The target is a bacterial HNH endonuclease, or possibly one domain of it. Its binding site combines loops with neighbouring helices, and the binder is an antibody Fv with a heavy chain (HC) and a light chain (LC).

Target sequence: MAMARHKSRRDFLTGEDFLKAEREKARKLRQTKWWRRKCASGICYYCGRKFKPSELTMDHLIPLAQGGKSVRENLVPACKECNNKKKYLMPWEWDEYLARLKGGTNES

Starting design: VH: EVQLVESGGGLVQPGGSLRLSCAASGYTFGFSFMHWVRQAPGKGLEWVARVLPSAGLTSYNQKFKGRFTLSVDNSKNTAYLQMNSLRAEDTAVYYCARGELKWWGQGTLVTVSS VL: DIQMTQSPSSLSASVGDRVTITCRSSQSVLGYNGKNYLHWYQQKPGKAPKLLIYTASNLKSGVPSRFSGSGSGTDFTLTISSLQPEDFATYFCSQLLQSPITFGQGTKVEIK

This is the structural model for those sequences.
Amino acid sequence: MAMARHKSRRDFLTGEDFLKAEREKARKLRQTKWWRRKCASGICYYCGRKFKPSELTMDHLIPLAQGGKSVRENLVPACKECNNKKKYLMPWEWDEYLARLKGGTNES
Amino acid sequence: EVQLVESGGGLVQPGGSLRLSCAASGYTFGFSFMHWVRQAPGKGLEWVARVLPSAGLTSYNQKFKGRFTLSVDNSKNTAYLQMNSLRAEDTAVYYCARGELKWWGQGTLVTVSS
Amino acid sequence: DIQMTQSPSSLSASVGDRVTITCRSSQSVLGYNGKNYLHWYQQKPGKAPKLLIYTASNLKSGVPSRFSGSGSGTDFTLTISSLQPEDFATYFCSQLLQSPITFGQGTKVEIK
């Protein structure tokens, strides 16, 4: 029983170490001029609708759950609606949602 | 309906190059990952690379990095796999696949032989 | 890299048989969101793979209910409750948790 708990904790801590490190990198990147400029247009990457820059969230294109990293190439501004759909939909449902969107830059 | 059509396969000599195309239709091309997966005759499946077309975000199986380059032309809804320095062991059917590998093309055969 | 190992490599079975194929990953494929990034595919000669089951246990729309998947973490099972003539094929598992995406070596299901 103690041995099984220690093994489970060790496996969980390994995954938790990755997640903790990548979340910290994301937190630091949110405080940069780079991120502020990326949000400045107010455009959600996915739906193309315009929002106040402060209403945009930082989204990982390749999710942390799938080993995505907090690097500029993997980070986009997304509105709360798209962020929530990505969070709660299964990966296949999310892909189908994206497949029906009219372009990610639909500002017009 | 979603369609993925590979083309550009054929016979090539060792050391040669070949560019494969995957033309996509029936969905918004930019937001779904596009993958290349290969299968040598009588063998299992081997993931080559993927790209998210709207972001140009690529990932490669390290085995192929440096020899194979994945790119997109968003205006044509097409992904490309440039294969250089080809070897006999690169002989395979090359499939393109979409998203979480739910949708697959029919494949294009690449034969690398003297 | 996460290695995927299937068992058995091949099997012979009759129509109506219950068939069980296992897939083991060298590392957990359970994502931090509680989902197992493990999928099952069927492939017939000369054809592309065809998705059967996604995220370990979810049946793709249009796939017959005789197919089911179970397991979590590192150990997964594909079950065909009553084998049909069209089910003679090769079956692959795949993990999509991390790059490189990897596949099991396949399990060939043949008629006895």
């Amino acid at each position: 029983m103690a041995m099984a708990r220690h093994k489970s904790r060790r496996d969980f801590l390994t995954g938790e170490d990755f997640l903790k490190a990548e979340r910290e990198k994301a937190r630091k990147l949110r405080q940069t001029k780079w991120w502020r400029r990326k949000c400045a247009s107010g455009i959600c990457y996915y739906c193309g609708r315009k929002f106040k820059p402060s209403e945009l969230t930082m989204d990982h294109l390749i999710p942390l759950a799938q080993g995505g990293k907090s690097v500029r190439e993997n980070l986009v501004p997304a509105c709360k609606e798209c962020n929530n759909k990505k969070k709660y939909l299964m990966p296949w449902e999310w892909d189908e949602y994206l497949a029906r969107l009219k372009g990610g830059t639909n500002e017009s | 309906e979603v369609q993925l059509v590979e083309s550009g396969g054929g016979l090539v000599q060792p050391g040669g190059s070949l560019r494969l195309s995957c033309a996509a239709s029936g969905y918004t091309f930019g937001f779904s990952f596009m993958h290349w997966v290969r299968q040598a005759p009588g063998k299992g499946l081997e993931w080559v690379a993927r790209v998210l077309p709207s972001a140009g975000l690529t990932s490669y199986n390290q085995k192929f990095k440096g020899r194979f380059t994945l790119s997109v032309d968003n205006s044509k809804n097409t992904a490309y796999l440039q294969m250089n320095s080809l070897r006999a062991e690169d002989t395979a059917v090359y499939y393109c696949a979409r998203g979480e590998l739910k949708w697959w093309g029919q494949g294009t055969l690449v034969t690398v032989s003297s | 890299d996460i290695q995927m190992t299937q068992s058995p490599s091949s099997l012979s079975a009759s129509v109506g048989d219950r068939v069980t194929i296992t897939c083991r990953s060298s590392q957990s494929v359970l994502g931090y969101n509680g989902k197992n990034y493990l999928h099952w595919y069927q492939q017939k000669p000369g054809k592309a793979p065809k998705l059967l089951i996604y995220t370990a246990s979810n049946l793709k729309s249009g796939v017959p209910s005789r197919f089911s998947g179970s397991g979590s973490g590192t150990d997964f099972t594909l079950t065909i409750s009553s084998l049909q003539p069209e089910d003679f094929a090769t079956y692959f598992c795949s993990q999509l948790l991390q790059s490189p995406i990897t596949f099991g070596q396949g399990t060939k299901v043949e008629i006895k």

All structures and outcomes here come from computation rather than measurement. Numbering is sequential along each chain, and residues without an HC or LC label belong to the target. Each trial is compared with the reference, the best design up to that point.

With LC Gly31 to Ser, in CDR-L1, the complex is likely far looser than with the starting design. The glycine only grazes Ala65, and the variant cannot be placed reliably on the target. The loop may need glycine's flexibility or small size.

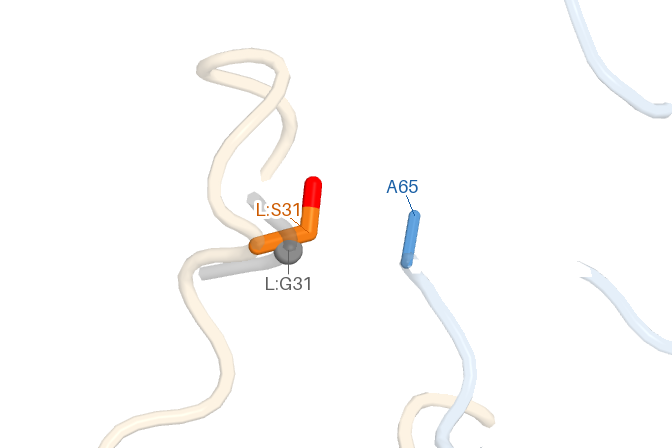
LC Gly31 to Ser is overlaid on the earlier pose near Ala65, with the old residue gray, the new one orange and the target blue. The close-ups each come from a single predicted structure, whose polar contacts are dashed; the discussion ignores those that don't recur across predictions.

Predicted binding after HC Thr28 to Ser, in CDR-H1, is essentially unchanged. Serine keeps the packing and backbone-to-backbone hydrogen bond with Ala99, and still bonds to the Leu101 backbone, suggesting that threonine's methyl group adds little. The starting design remains the reference.

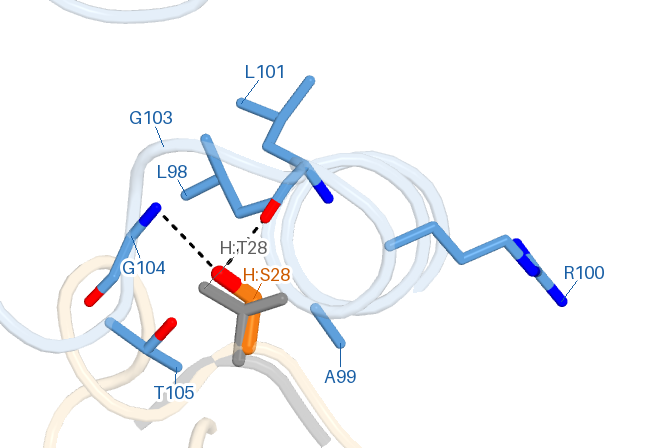
HC Thr28 to Ser is shown with Leu98, Ala99 and Leu101.

Against the reference, HC Ser54 to Asn, in CDR-H2, is predicted to give a better binder. Asparagine still lies against Tyr45 but lacks serine's hydrogen bond to it, and HC Phe31 loses contact with Gly104. These contacts do not explain the gain. The substitution is carried forward.

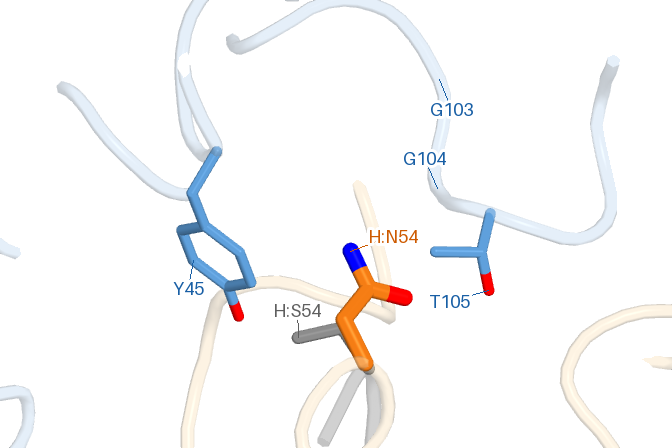
HC Ser54 to Asn is shown with Tyr45 and Gly104.

Changing LC Asn33 to Leu, in CDR-L1, sharply decreases predicted affinity. Asparagine rests against Ala65, whereas the variant has no dependable modelled pose. Since the side chains are similar in size, the polar amide may be what matters.

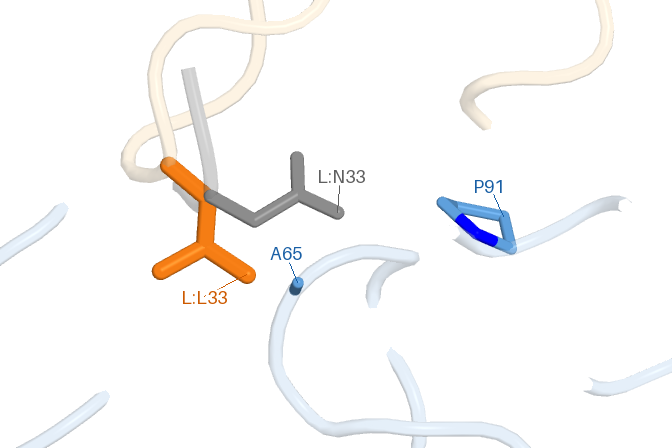
LC Asn33 to Leu is overlaid on the earlier pose near Ala65 and Pro91.

Introduced into the reference, HC Lys102 to His, in CDR-H3, produces a computed gain in binding. Lysine contacts Trp92; histidine keeps that contact, adds Pro91 and hydrogen-bonds to Asp95. A compact polar ring plausibly suits this mixture of rings and a carboxylate. Nearby, HC Glu100 gains a hydrogen bond to Gln66 and contact with Pro91, although HC Thr28 loses its bonds to Ala99 and Leu101. This variant becomes the reference.

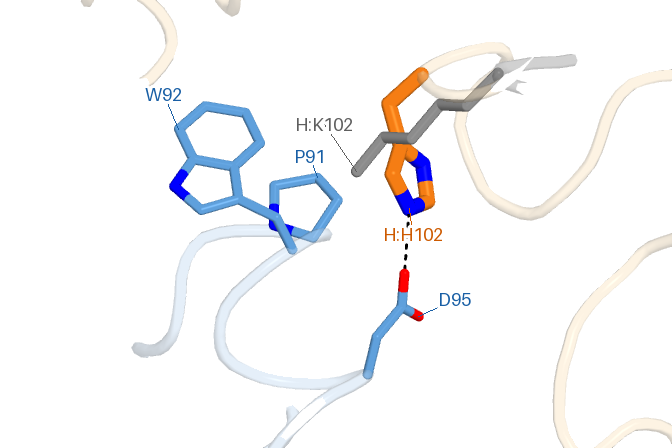
HC Lys102 to His is shown with Pro91, Trp92 and Asp95.

The complex bearing HC His102 to Val is likely looser than the new reference. Valine still meets Pro91 and Trp92 but cannot hydrogen-bond to Asp95, and HC Glu100 loses its hold on Gln66 and Pro91. Histidine's advantage therefore seems to involve polar bonds as well as packing.

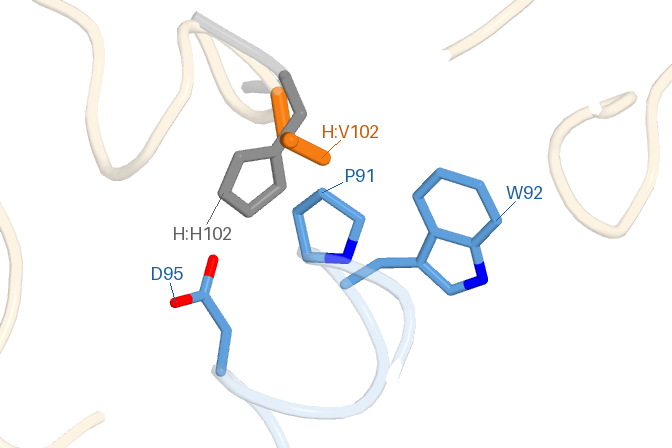
HC His102 to Val is shown with Pro91, Trp92 and Asp95.

Modelled binding after HC Leu52 to Phe, in CDR-H2, is improved. Leucine reaches only Leu61, while the larger ring spans Leu61 and Tyr45, probably covering this hydrophobic patch more fully. Around it, HC Phe33 gains contact with Leu61, HC Arg50 meets Ile62, and HC Asn54 now hydrogen-bonds to Tyr45. The phenylalanine is kept in the reference.

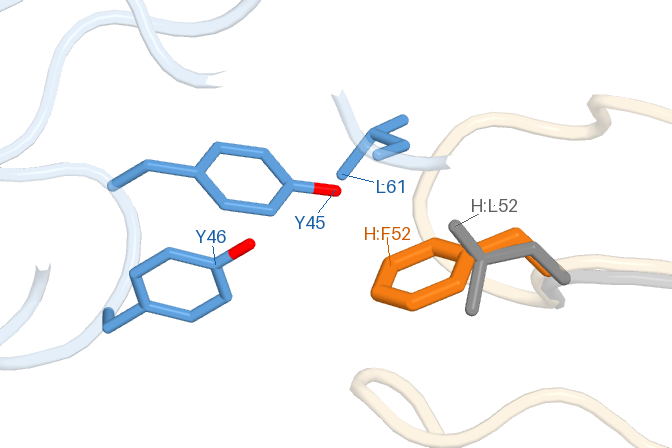
HC Leu52 to Phe is shown with Tyr45, Tyr46 and Leu61.

LC Leu97 to Tyr, in CDR-L3, is predicted to make a poorer binder. Leucine only skims Ala65, Gln66 and Gly67, whereas tyrosine presses against Gln66. The added contact does not explain the loss, though a bulky ring may fit awkwardly beside this loop.

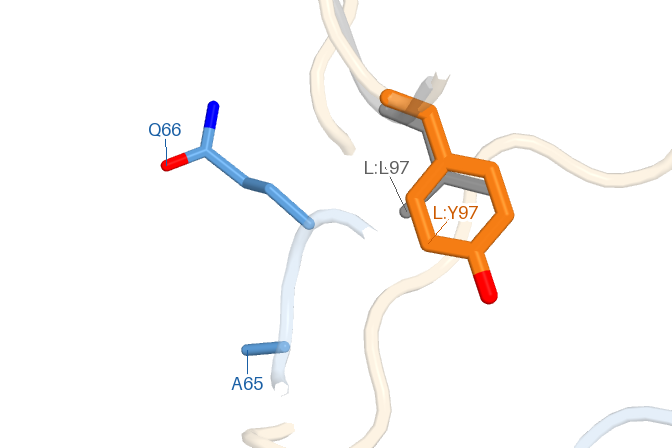
LC Leu97 to Tyr is shown with Ala65 and Gln66.

In the framework, LC Tyr54 to Trp does not appreciably alter predicted affinity. Both rings cover Met90, Pro91 and Trp92, so either aromatic face appears sufficient. HC His102 gains packing against Asp95 without evident benefit, and the reference keeps tyrosine.

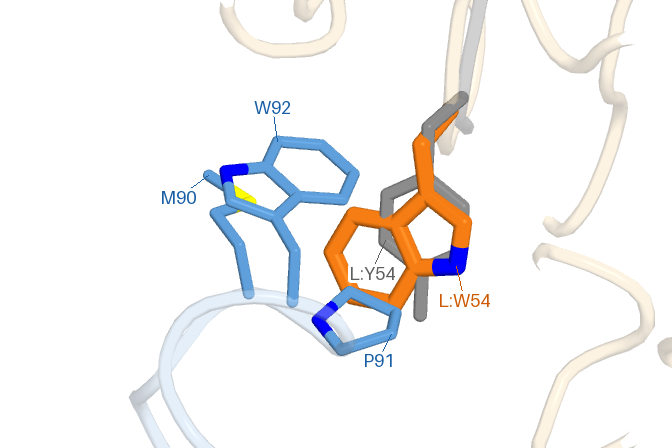
LC Tyr54 to Trp is shown with Met90, Pro91 and Trp92.

Introducing HC Phe33 to Tyr, in CDR-H1, produces a large computed loss in binding. Phenylalanine contacts Leu61 and Ile62, but tyrosine retains only Ile62. HC Arg50 also loses Ile62, and HC Thr28 and HC Phe31 lose the target's Lys102. The added hydroxyl is probably hard to accommodate against this nonpolar surface.

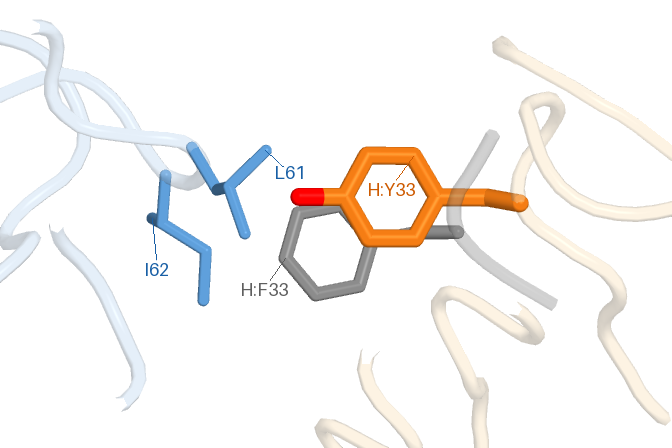
HC Phe33 to Tyr is shown with Leu61 and Ile62.

With HC Glu100 to Asp, in CDR-H3, the complex is likely much looser. Aspartate preserves the charge and the Pro91 contact but loses the hydrogen bond to Gln66, presumably because it is one methylene shorter. Contacts elsewhere with Leu61, Ile62 and Lys87 also disappear, and a new bond from HC Ser32 to Asp95 does not appear to compensate.

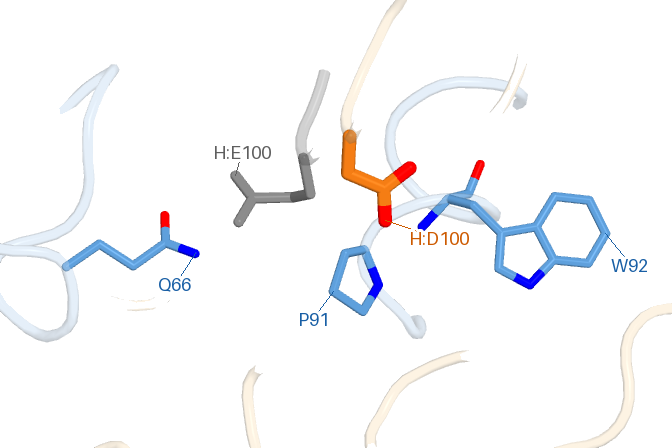
HC Glu100 to Asp is shown with Gln66, Pro91 and Trp92.

Predicted binding after LC Tyr54 to Leu is reduced. Leucine holds Trp92 but gives up Met90 and Pro91. The binder also moves, gaining contacts with Ala99 while losing some with Leu61, Asp95 and the target's Lys102. Together with the tolerated tryptophan, this suggests that the position needs a broad aromatic surface.

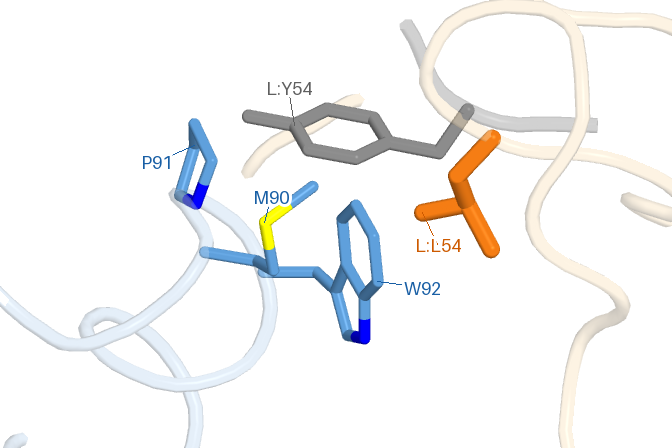
LC Tyr54 to Leu is shown with Met90, Pro91 and Trp92.

Against the reference, LC Asn33 to Phe is expected to give a far poorer binder. Asparagine now makes only marginal contact with Ala65, while phenylalanine lies against Lys87 instead. As with leucine, a nonpolar replacement seems ill suited here, although the contacts do not reveal why.

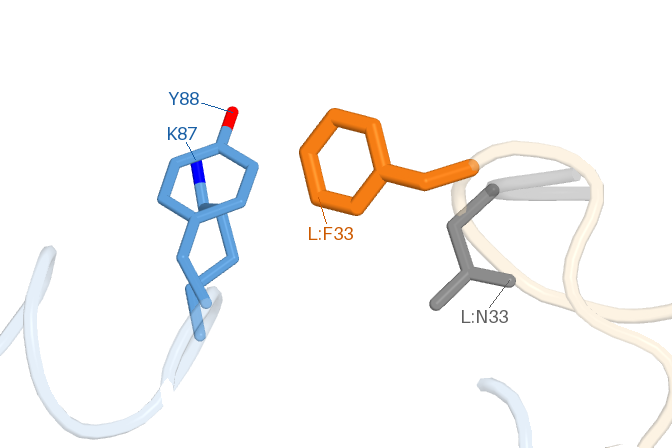
LC Asn33 to Phe is shown near Lys87 and Tyr88, with the earlier binder overlaid on the new pose.

Changing LC Asn33 to Trp decreases predicted affinity. Tryptophan engages both Ala65 and Lys87, yet does worse than the lightly touching asparagine. Its penalty is smaller than that of leucine or phenylalanine, so bulk alone cannot be the cause; losing the small polar amide is a plausible common factor.

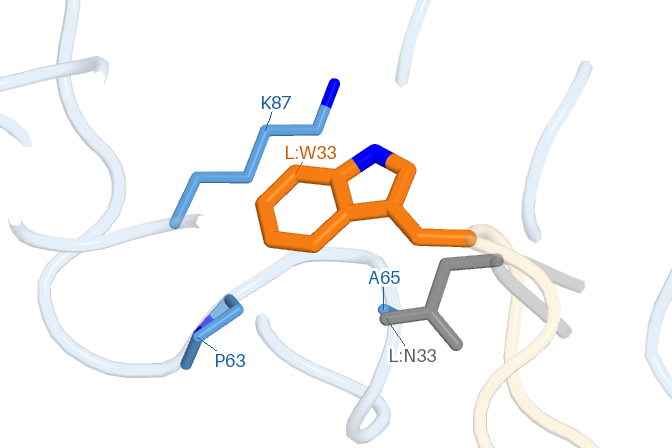
LC Asn33 to Trp is shown with Pro63, Ala65 and Lys87.

Placed in the reference, LC Tyr37 to Thr, in CDR-L1, produces a large loss in modelled binding. Tyrosine sits against Gln66, whereas threonine, probably too short to reach, makes no lasting target contact. LC Lys35 also loses its hydrogen bond to the Lys87 backbone, and HC Arg50 its contact with Ile62.

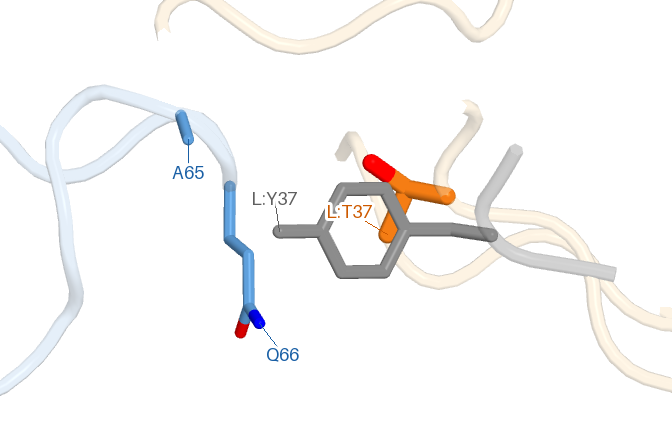
LC Tyr37 to Thr is shown with Ala65 and Gln66.

The complex bearing HC Leu57 to Asn, in CDR-H2, is likely far looser. Leucine spans Leu61, Ile62, Glu73 and Asn74; asparagine keeps only Glu73, and the binder settles differently. An amide is apparently a poor partner for the aliphatic Leu61 and Ile62.

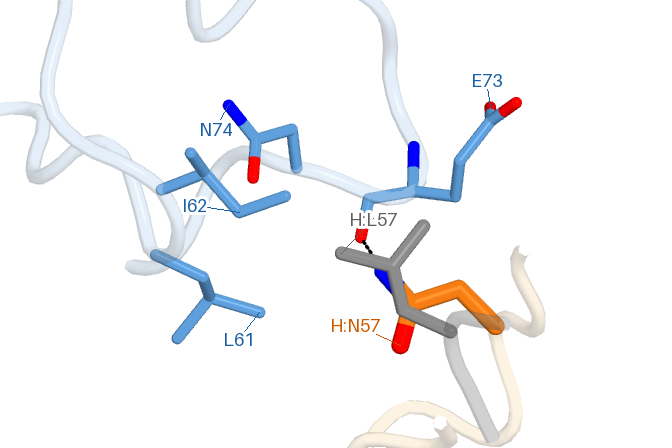
HC Leu57 to Asn is shown with Leu61, Ile62, Glu73 and Asn74.

Computed binding after LC Leu97 to Trp is reduced. Like tyrosine, tryptophan replaces leucine's glancing contacts with packing against Gln66. LC Tyr32 gains contact with Phe18 and a backbone hydrogen bond with Ala65, but the HC loses contacts with Leu61, Ile62 and the target's Lys102. Both aromatic trials suggest that extra bulk here disturbs the fit.

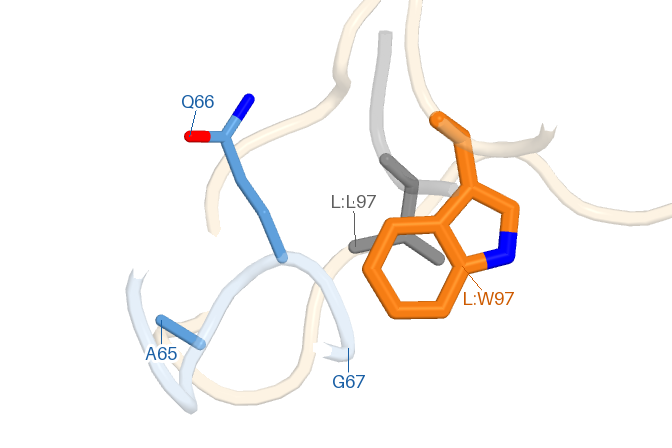
LC Leu97 to Trp is shown with Ala65, Gln66 and Gly67.

HC Phe52 to Asn is predicted to leave a much poorer binder. The ring's contacts with Tyr45 and Leu61 give way to contact with Ile62 and a hydrogen bond to Asn74. The binder repositions, with HC Thr28 and HC Phe31 leaving the target's Lys102. The new polar bond seemingly cannot replace hydrophobic coverage, which leucine supplies in part and phenylalanine more fully.

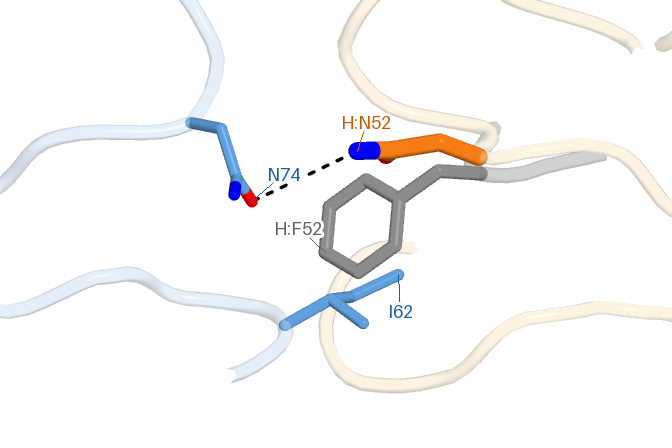
HC Phe52 to Asn is shown near Ile62 and Asn74, with the earlier binder overlaid on the new pose.

The best design overall combines HC Ser54 to Asn, HC Lys102 to His and HC Leu52 to Phe, and is predicted to bind far better than the starting design.

Final design: VH: EVQLVESGGGLVQPGGSLRLSCAASGYTFGFSFMHWVRQAPGKGLEWVARVFPNAGLTSYNQKFKGRFTLSVDNSKNTAYLQMNSLRAEDTAVYYCARGELHWWGQGTLVTVSS VL: DIQMTQSPSSLSASVGDRVTITCRSSQSVLGYNGKNYLHWYQQKPGKAPKLLIYTASNLKSGVPSRFSGSGSGTDFTLTISSLQPEDFATYFCSQLLQSPITFGQGTKVEIK

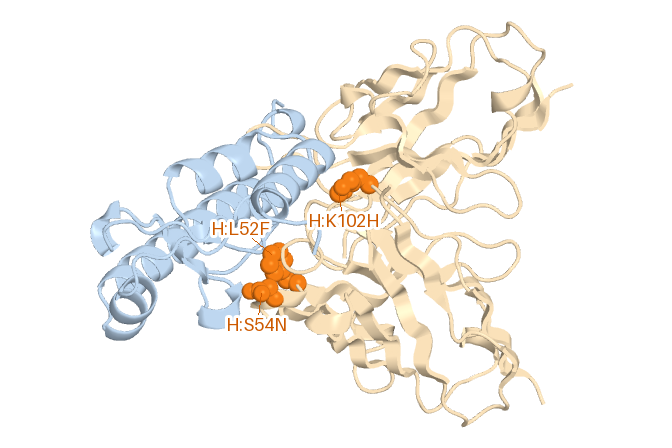
The whole final complex is shown with the target pale blue, the binder pale orange and the substituted side chains as orange spheres.

For this target, the predictions favor hydrophobic coverage of Tyr45, Leu61 and Ile62 by HC Phe33, HC Phe52 and HC Leu57. Beside them, HC Asn54 is preferred to serine, for unclear reasons. Gln66 is best served by side chains long enough to reach it: HC Glu100 for a hydrogen bond and LC Tyr37 for packing. The stretch from Met90 to Asp95 favors an aromatic ring at LC position 54 and histidine at HC position 102, which both packs and bonds to Asp95.

The predictions disfavor adding polar groups at HC positions 33, 52 and 57, shortening the partners of Gln66, and putting large rings in place of LC Leu97. They also favor keeping LC Gly31 and LC Asn33, whose slight contact with the target does not make them free to change.